# Reshaping a minibinder against a DUF1653 protein

Our starting design is a 92-residue minibinder that lays its strands against a DUF1653 domain-containing protein from Micrococcales. Models supply every structure and binding outcome here; nothing is measured.

Target: MRCMALMLIKPGVYAHFKGRRYEVIGVGRHSETQEEFVFYRKLYGDRSYWVRPAAMFTEHIVCDDYSGPRFFAIDP

Starting binder: GNNSSDYSYEVKVIPFGKKKVVVVFDENEVFIFLMDPKGEAHEVSRIRLSDYPGKKSKKLSKNDKKEAVVDGDYVYVYVNGVLIVKEKLPPQ

In silico complex, binder last:
């Protein structure tokens, strides 16, 4: 099975809009719900690994001081 | 606050040759993926926690100790020291 839609989220370093950094290591899909997930690692603190729905990783947020992507890729 | 809802799940990542074994701990299930070098992960196993032997608790919390190791072609998953998954990984 191939996750073609997940090509839009490439492995690499991303910043959360509040400044913390994360490394995306890959993507996957839930076999029953077809929901897509992003696998990532914190680049701070305990450097633990986490997974999050791709929709929430790529969402646009609007709050008092910011309007833009929740996570955005950082140039190397 | 008490609002500790997190849309992220705890994950363990273990090398397996040029691939990675990725174990996702959800409140009710454990998911195991095999991730290729390009970062594309495919689900290889799903275990409902109500099905594992020796433990009748059906929900994981953040206080449960979660471990995963790969030995040979098998992945072993433990919760609080109890083996809940022994799964043979697909051939490389």
């Amino acid at each position: 099975m191939r996750c073609m839609a997940l090509m839009l989220i490439k492995p690499g370093v991303y910043a959360h809009f509040k400044g913390r950094r994360y490394e995306v290591i890959g993507v996957g899909r839930h076999s029953e719900t077809q929901e897509e997930f992003v696998f990532y690692r914190k680049l701070y603190g305990d450097r633990s690994y986490w997974v999050r729905p791709a929709a929430m990783f790529t969402e646009h947020i609007v709050c008092d001081d910011y309007s833009g992507p929740r996570f955005f890729a950082i140039d190397p | 606050g008490n609002n500790s809802s997190d849309y992220s799940y705890e994950v363990k990542v273990i090398p397996f040759g040029k691939k990675k074994v990725v174990v996702v701990f959800d409140e009710n299930e454990v998911f195991i993926f095999l991730m290729d070098p390009k970062g594309e992960a495919h689900e290889v196993s799903r275990i409902r926690l109500s099905d594992y032997p020796g433990k009748k608790s059906k929900k994981l919390s953040k206080n449960d100790k979660k471990e995963a190791v790969v030995d040979g072609d098998y992945v072993y998953v433990y919760v609080n020291g109890v083996l809940i998954v022994k799964e043979k990984l697909p051939p490389q």

The binder's first strand pairs with the target's, Tyr9 bonding backbone to backbone with target Val51, and Val11 with target Tyr49. On its fourth strand, Gly39 and Ala41 pair with target Val27. Between them, binder Val22, Phe33 and Met35 gather around target Phe39, while binder Glu43 and Arg46 reach the target's Ser31 and Glu32.

Each step alters the baseline, our best binder so far.

## Val11 to Phe, Phe33 to Ser

According to the prediction, these substitutions weaken the binder's hold. Phe11 reaches target Phe39 but loses the backbone bond to target Tyr49, and neighbouring Tyr9 loses its own. Ser33 gives up contact with Phe39. Crowded strands or a stripped hydrophobic patch could each be responsible.

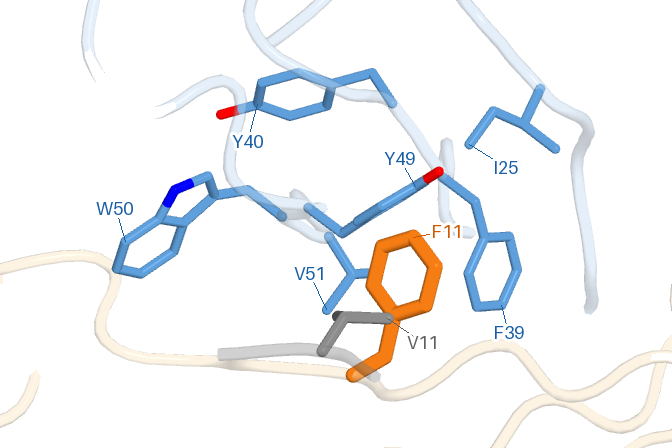
Val11 to Phe near target Phe39 and Tyr49, with the old side chain gray, the new orange and target residues blue. The close-ups each come from a single predicted structure, whose polar contacts are dashed; the text counts only contacts that most of the models share.

## Asp6 to Ser, Tyr9 to Thr

The binder bearing this pair is predicted to stick far worse, and has no reliable placement. Asp6 only brushes target Arg52, whereas Tyr9 lies against target Val51. Losing that ring may matter, though we cannot separate the substitutions.

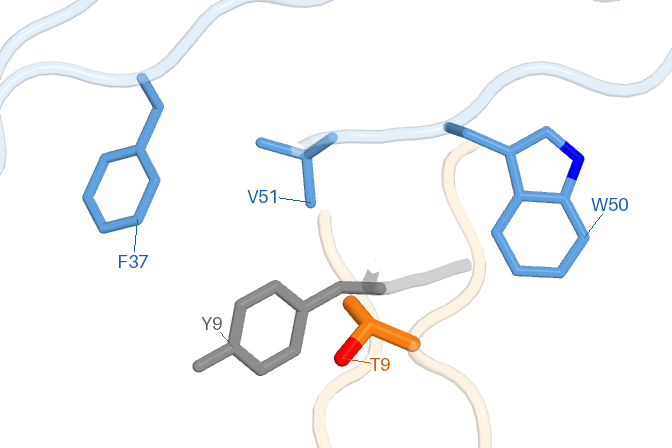
Tyr9 to Thr beside target Trp50 and Val51.

## Asp6 to Gly, Glu10 to Asp

Introduce these two and predicted binding declines, with the docking uncertain. Glu10 rests on target Trp50, which the shorter Asp may struggle to reach. Glycine may also loosen the loop near target Arg52.

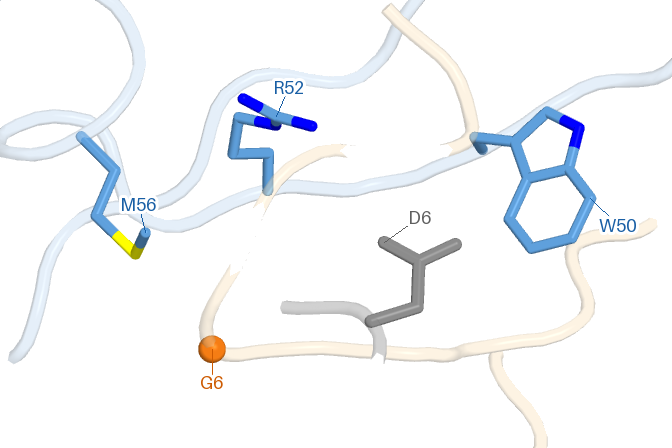
Asp6 to Gly, overlaid on the earlier pose, near target Trp50, Arg52 and Met56.

## Val11 to Arg

This variant brings a large loss in predicted affinity and no dependable pose. Valine nestles against target Tyr49, Trp50 and Val51. A long, charged side chain probably fits poorly in such hydrophobic surroundings.

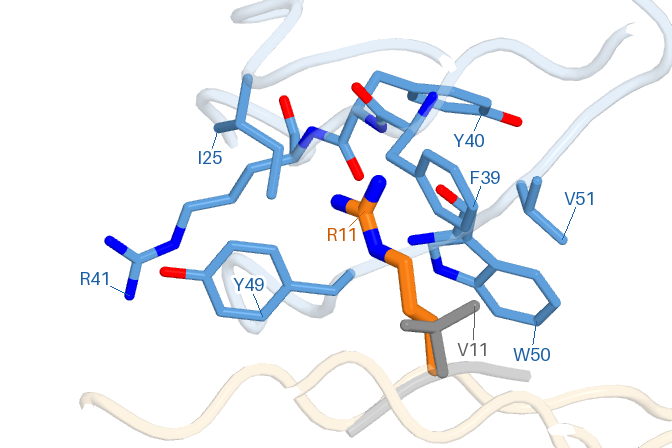
Val11 to Arg, overlaid on the earlier pose, among target Tyr49, Trp50 and Val51.

## Arg46 to Tyr

The prediction has this binder holding the target less well. Tyrosine touches target His30 and Glu32, and binder Glu43 gains a hydrogen bond to His30. Apparently these do not repay the loss of arginine's salt bridge to Glu32.

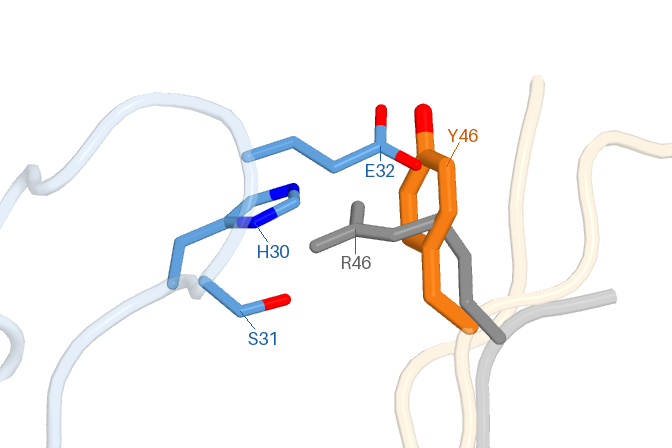
Arg46 to Tyr beside target His30, Ser31 and Glu32.

## Glu43 to Ser

With Ser43, the binder is expected to stick far worse, and its position becomes uncertain. Glutamate hydrogen-bonds to both the backbone and side chain of target Ser31. Serine is polar too, but probably too short to span the gap.

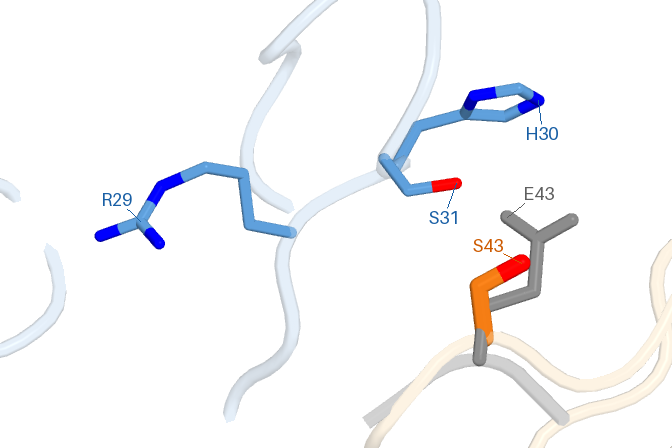
Glu43 to Ser near target His30 and Ser31.

## Glu10 to Ala, Val13 to Trp

Make these substitutions and modelled binding falls sharply, leaving no trustworthy pose. Alanine offers target Trp50 little surface, while tryptophan may overfill valine's place against target Ile25 and Tyr49. Either could explain the fall.

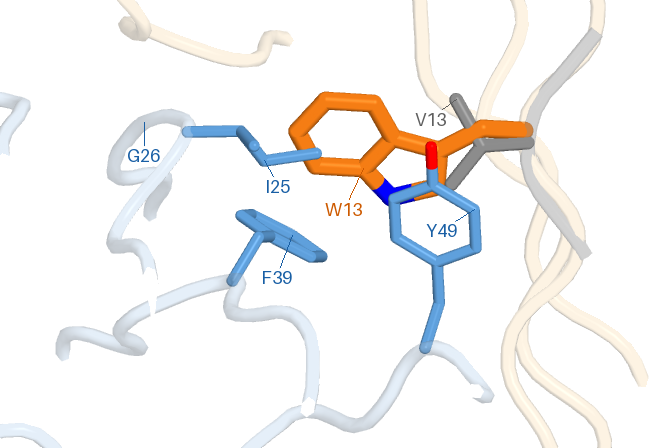
Val13 to Trp, overlaid on the earlier pose, near target Ile25 and Tyr49.

## Phe31 to Leu

Here we get a large gain in predicted affinity. Phenylalanine leans on target His30, while leucine scarcely reaches it. Yet binder Glu29 now hydrogen-bonds to His30, and binder Val24 meets target Phe39. Removing the ring perhaps lets the neighbours settle closer. Leu31 joins the baseline.

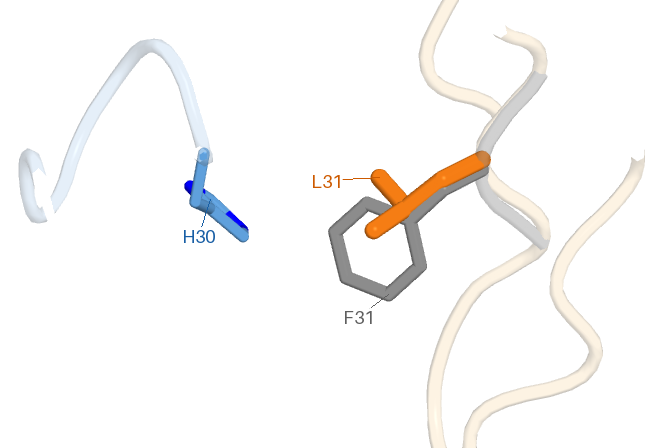
Phe31 to Leu beside target His30.

## Glu29 to Asp, Ala41 to Asn

According to the prediction, this pair greatly weakens the hold, and no clear pose emerges. Aspartate may fall short of the new bond to target His30. Asparagine puts a larger, polar group where alanine sits against target Phe39, possibly disturbing the pairing with target Val27.

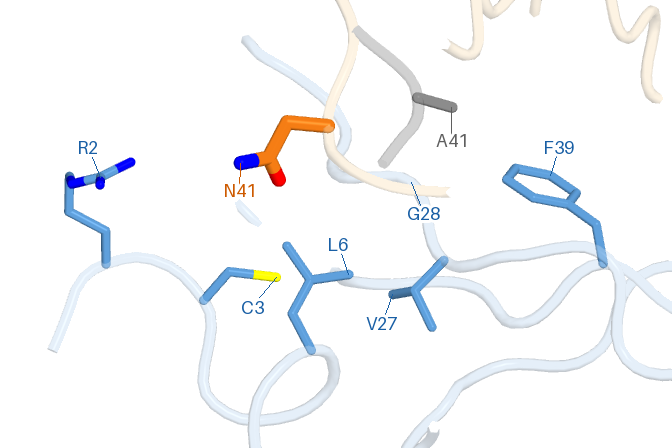
Ala41 to Asn near target Val27 and Phe39.

## Tyr7 to Asp, Phe33 to Leu

The binder carrying these is predicted to stick worse than the baseline. Tyr7 covers target Pro53 and Met56; aspartate only grazes Pro53 and its neighbours. Leu33 still meets target Phe39, but binder Glu43 sits less snugly against target Ser31. The lost ring at position 7 is a plausible, unproven cause.

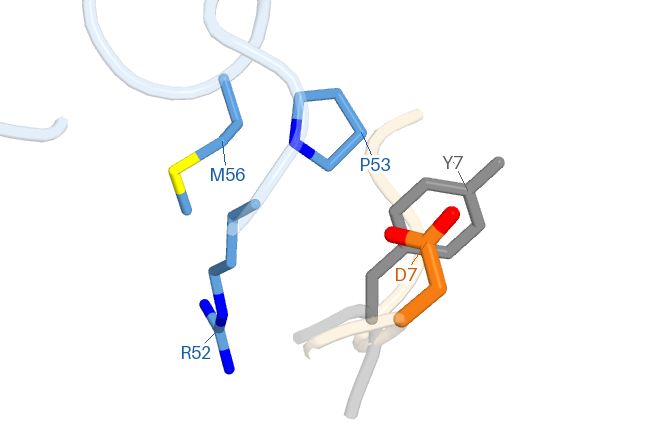
Tyr7 to Asp near target Arg52, Pro53 and Met56.

## Glu10 to Asp, Glu43 to Ile

Introduce this pair and predicted binding drops steeply, with no settled placement. Isoleucine's side chain cannot replace glutamate's hydrogen bonds to target Ser31, and Asp10 again shortens the side chain resting on target Trp50. Both may contribute.

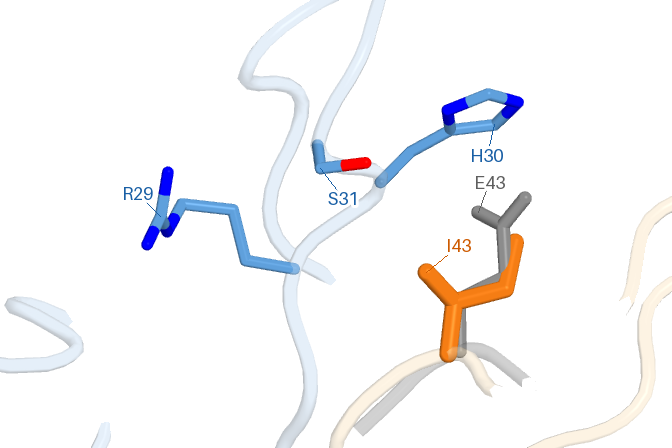
Glu43 to Ile near target His30 and Ser31.

## Gly39 to Ile

For this variant, computed affinity suffers a large loss and the pose is unresolved. Glycine pairs with target Val27 through its backbone. Isoleucine, which branches right beside the main chain, may obstruct that close approach.

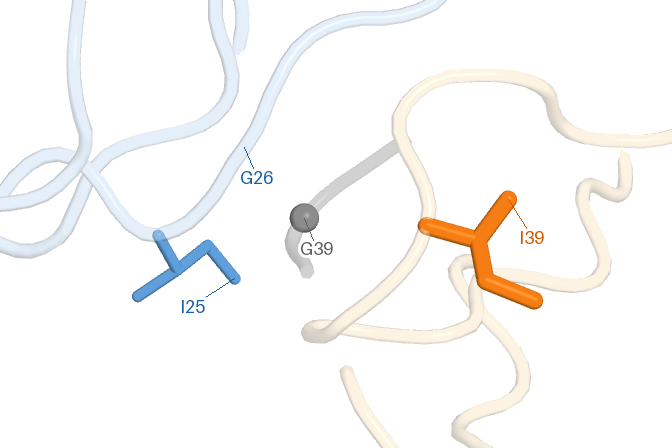
Gly39 to Ile, overlaid on the earlier pose, beside target Ile25 and Gly26.

## Leu31 to His, Phe33 to Tyr

The prediction makes this binder about equally good at holding the target. His31 rests against target His30, while binder Glu29 loses its bond there, perhaps an even trade. Tyr33 keeps a ring on target Phe39. We retain the baseline.

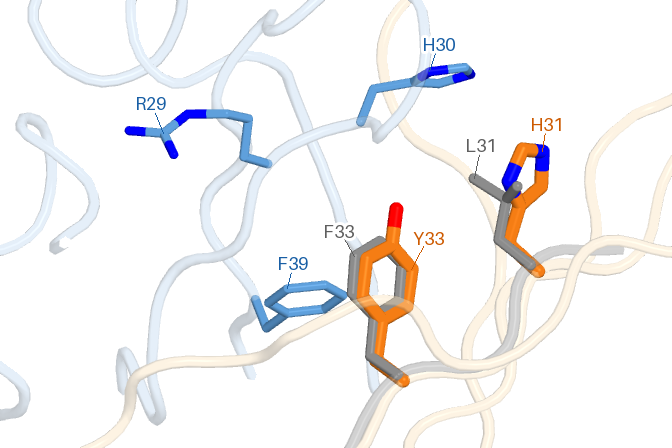
Leu31 to His and Phe33 to Tyr near target Arg29, His30 and Phe39.

## Asn3 to Gln, Tyr7 to His

Bearing these substitutions, the binder is predicted to stick better. Position 3 makes no lasting contact either way, and histidine, like tyrosine, lies against target Pro53 and Met56. Binder Ser8 recovers a hydrogen bond to target Arg52 that the starting design had, suggesting a better-seated loop. Both substitutions enter the baseline.

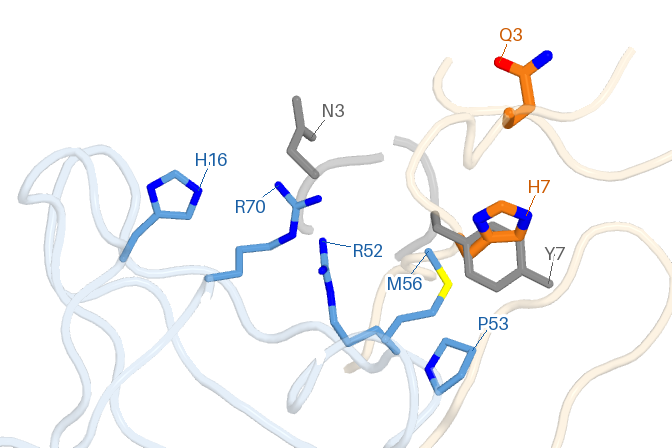
Asn3 to Gln and Tyr7 to His, with target Arg52, Pro53 and Met56.

## Gly39 to Tyr, Arg46 to Thr

Put these in and modelled binding declines. Tyr39 keeps the backbone bond to target Val27 and reaches target Leu6, Ile9 and Pro11, so a large residue can fit here. But Thr46 loses arginine's hydrogen bond to target Ser31 and salt bridge to Glu32, and binder Val13 leaves target Ile25. Those losses may outweigh the added contacts.

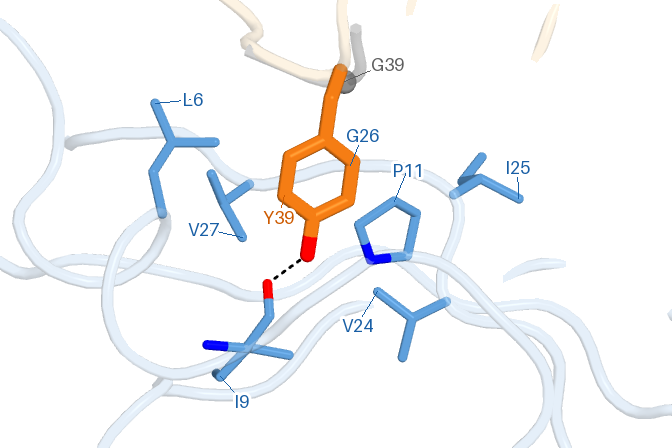
Gly39 to Tyr among target Leu6, Ile9, Pro11 and Val27.

## Glu10 to Met, Val22 to Ile

This variant is about level in predicted affinity. Methionine still lies on target Trp50, suggesting that length matters more than charge there, and Ile22 still meets target Phe39. Binder Ser8 loses its bond to target Arg52 and binder Val24 loses its contacts, without evident cost. The baseline stands.

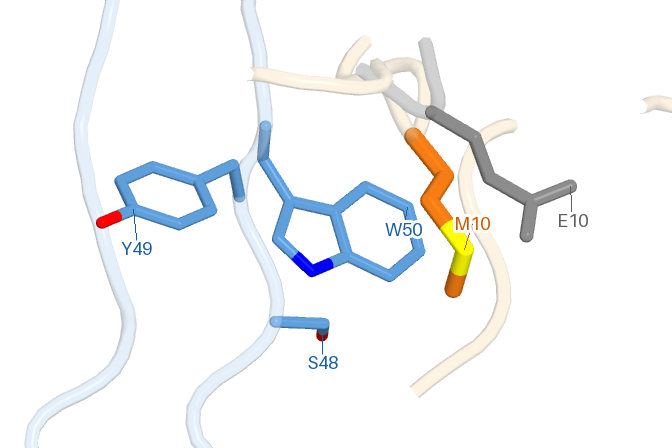
Glu10 to Met beside target Tyr49 and Trp50.

## Ser4 to Asp, Glu43 to Gln

According to the prediction, these strengthen the hold. Ser4 has no stable contact, but Asp4 forms a salt bridge with target Arg70 and hydrogen bonds with target His16 and Arg52. Nearby, binder Asn2 and Gln3 engage target Tyr22 and Lys18. Gln43 keeps the bond to target Ser31's backbone and adds one to Glu32, although binder Arg46 loses its bond to Ser31 and its salt bridge. Either substitution could drive the gain, and we keep both.

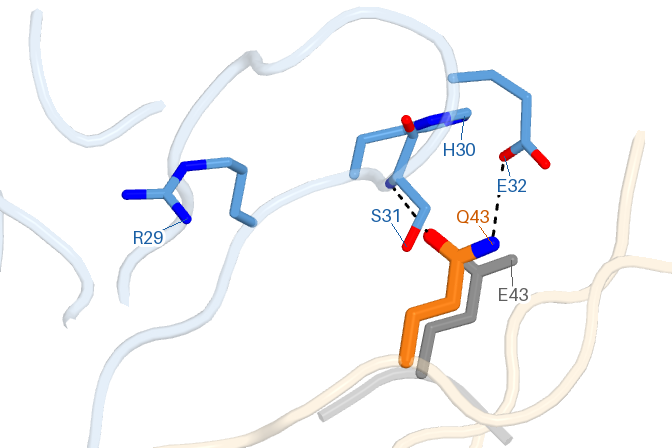
Glu43 to Gln beside target Ser31 and Glu32.

## Asn3 to Gln, Ser4 to Asp, Tyr7 to His, Phe31 to Leu and Glu43 to Gln together

These substitutions make up our best design, predicted to bind far better than the start, with a confidently modelled interface.

Final binder: GNQDSDHSYEVKVIPFGKKKVVVVFDENEVLIFLMDPKGEAHQVSRIRLSDYPGKKSKKLSKNDKKEAVVDGDYVYVYVNGVLIVKEKLPPQ

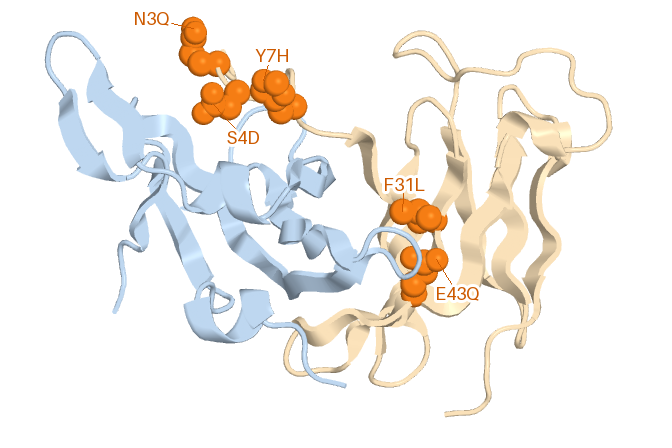
The final complex, with the target pale blue, the binder pale orange and the substituted side chains as orange spheres.

So what does this target want? The predictions favor intact backbone pairing, from binder positions 9 and 11 to target Val51 and Tyr49, and from 39 and 41 to target Val27. They favor compact residues at binder 11, 13 and 41, glycine at 39, and hydrophobic cover for target Phe39 from binder 22, 24, 33 and 35.

At the edges, they favor Leu over Phe at binder 31, with Glu29 reaching target His30, and a long polar residue at 43 for target Ser31. Arg46 is preferred, though its salt bridge appears dispensable once Asp4 and Gln43 are present. On evidence from paired substitutions, they also favor an acid at binder 4 facing target Arg70, rings at 7 and 9, and a long side chain at 10 over target Trp50.

The clearest things to avoid are arginine at binder 11, isoleucine at 39 and serine at 43, each of which alone sharply lowers predicted binding.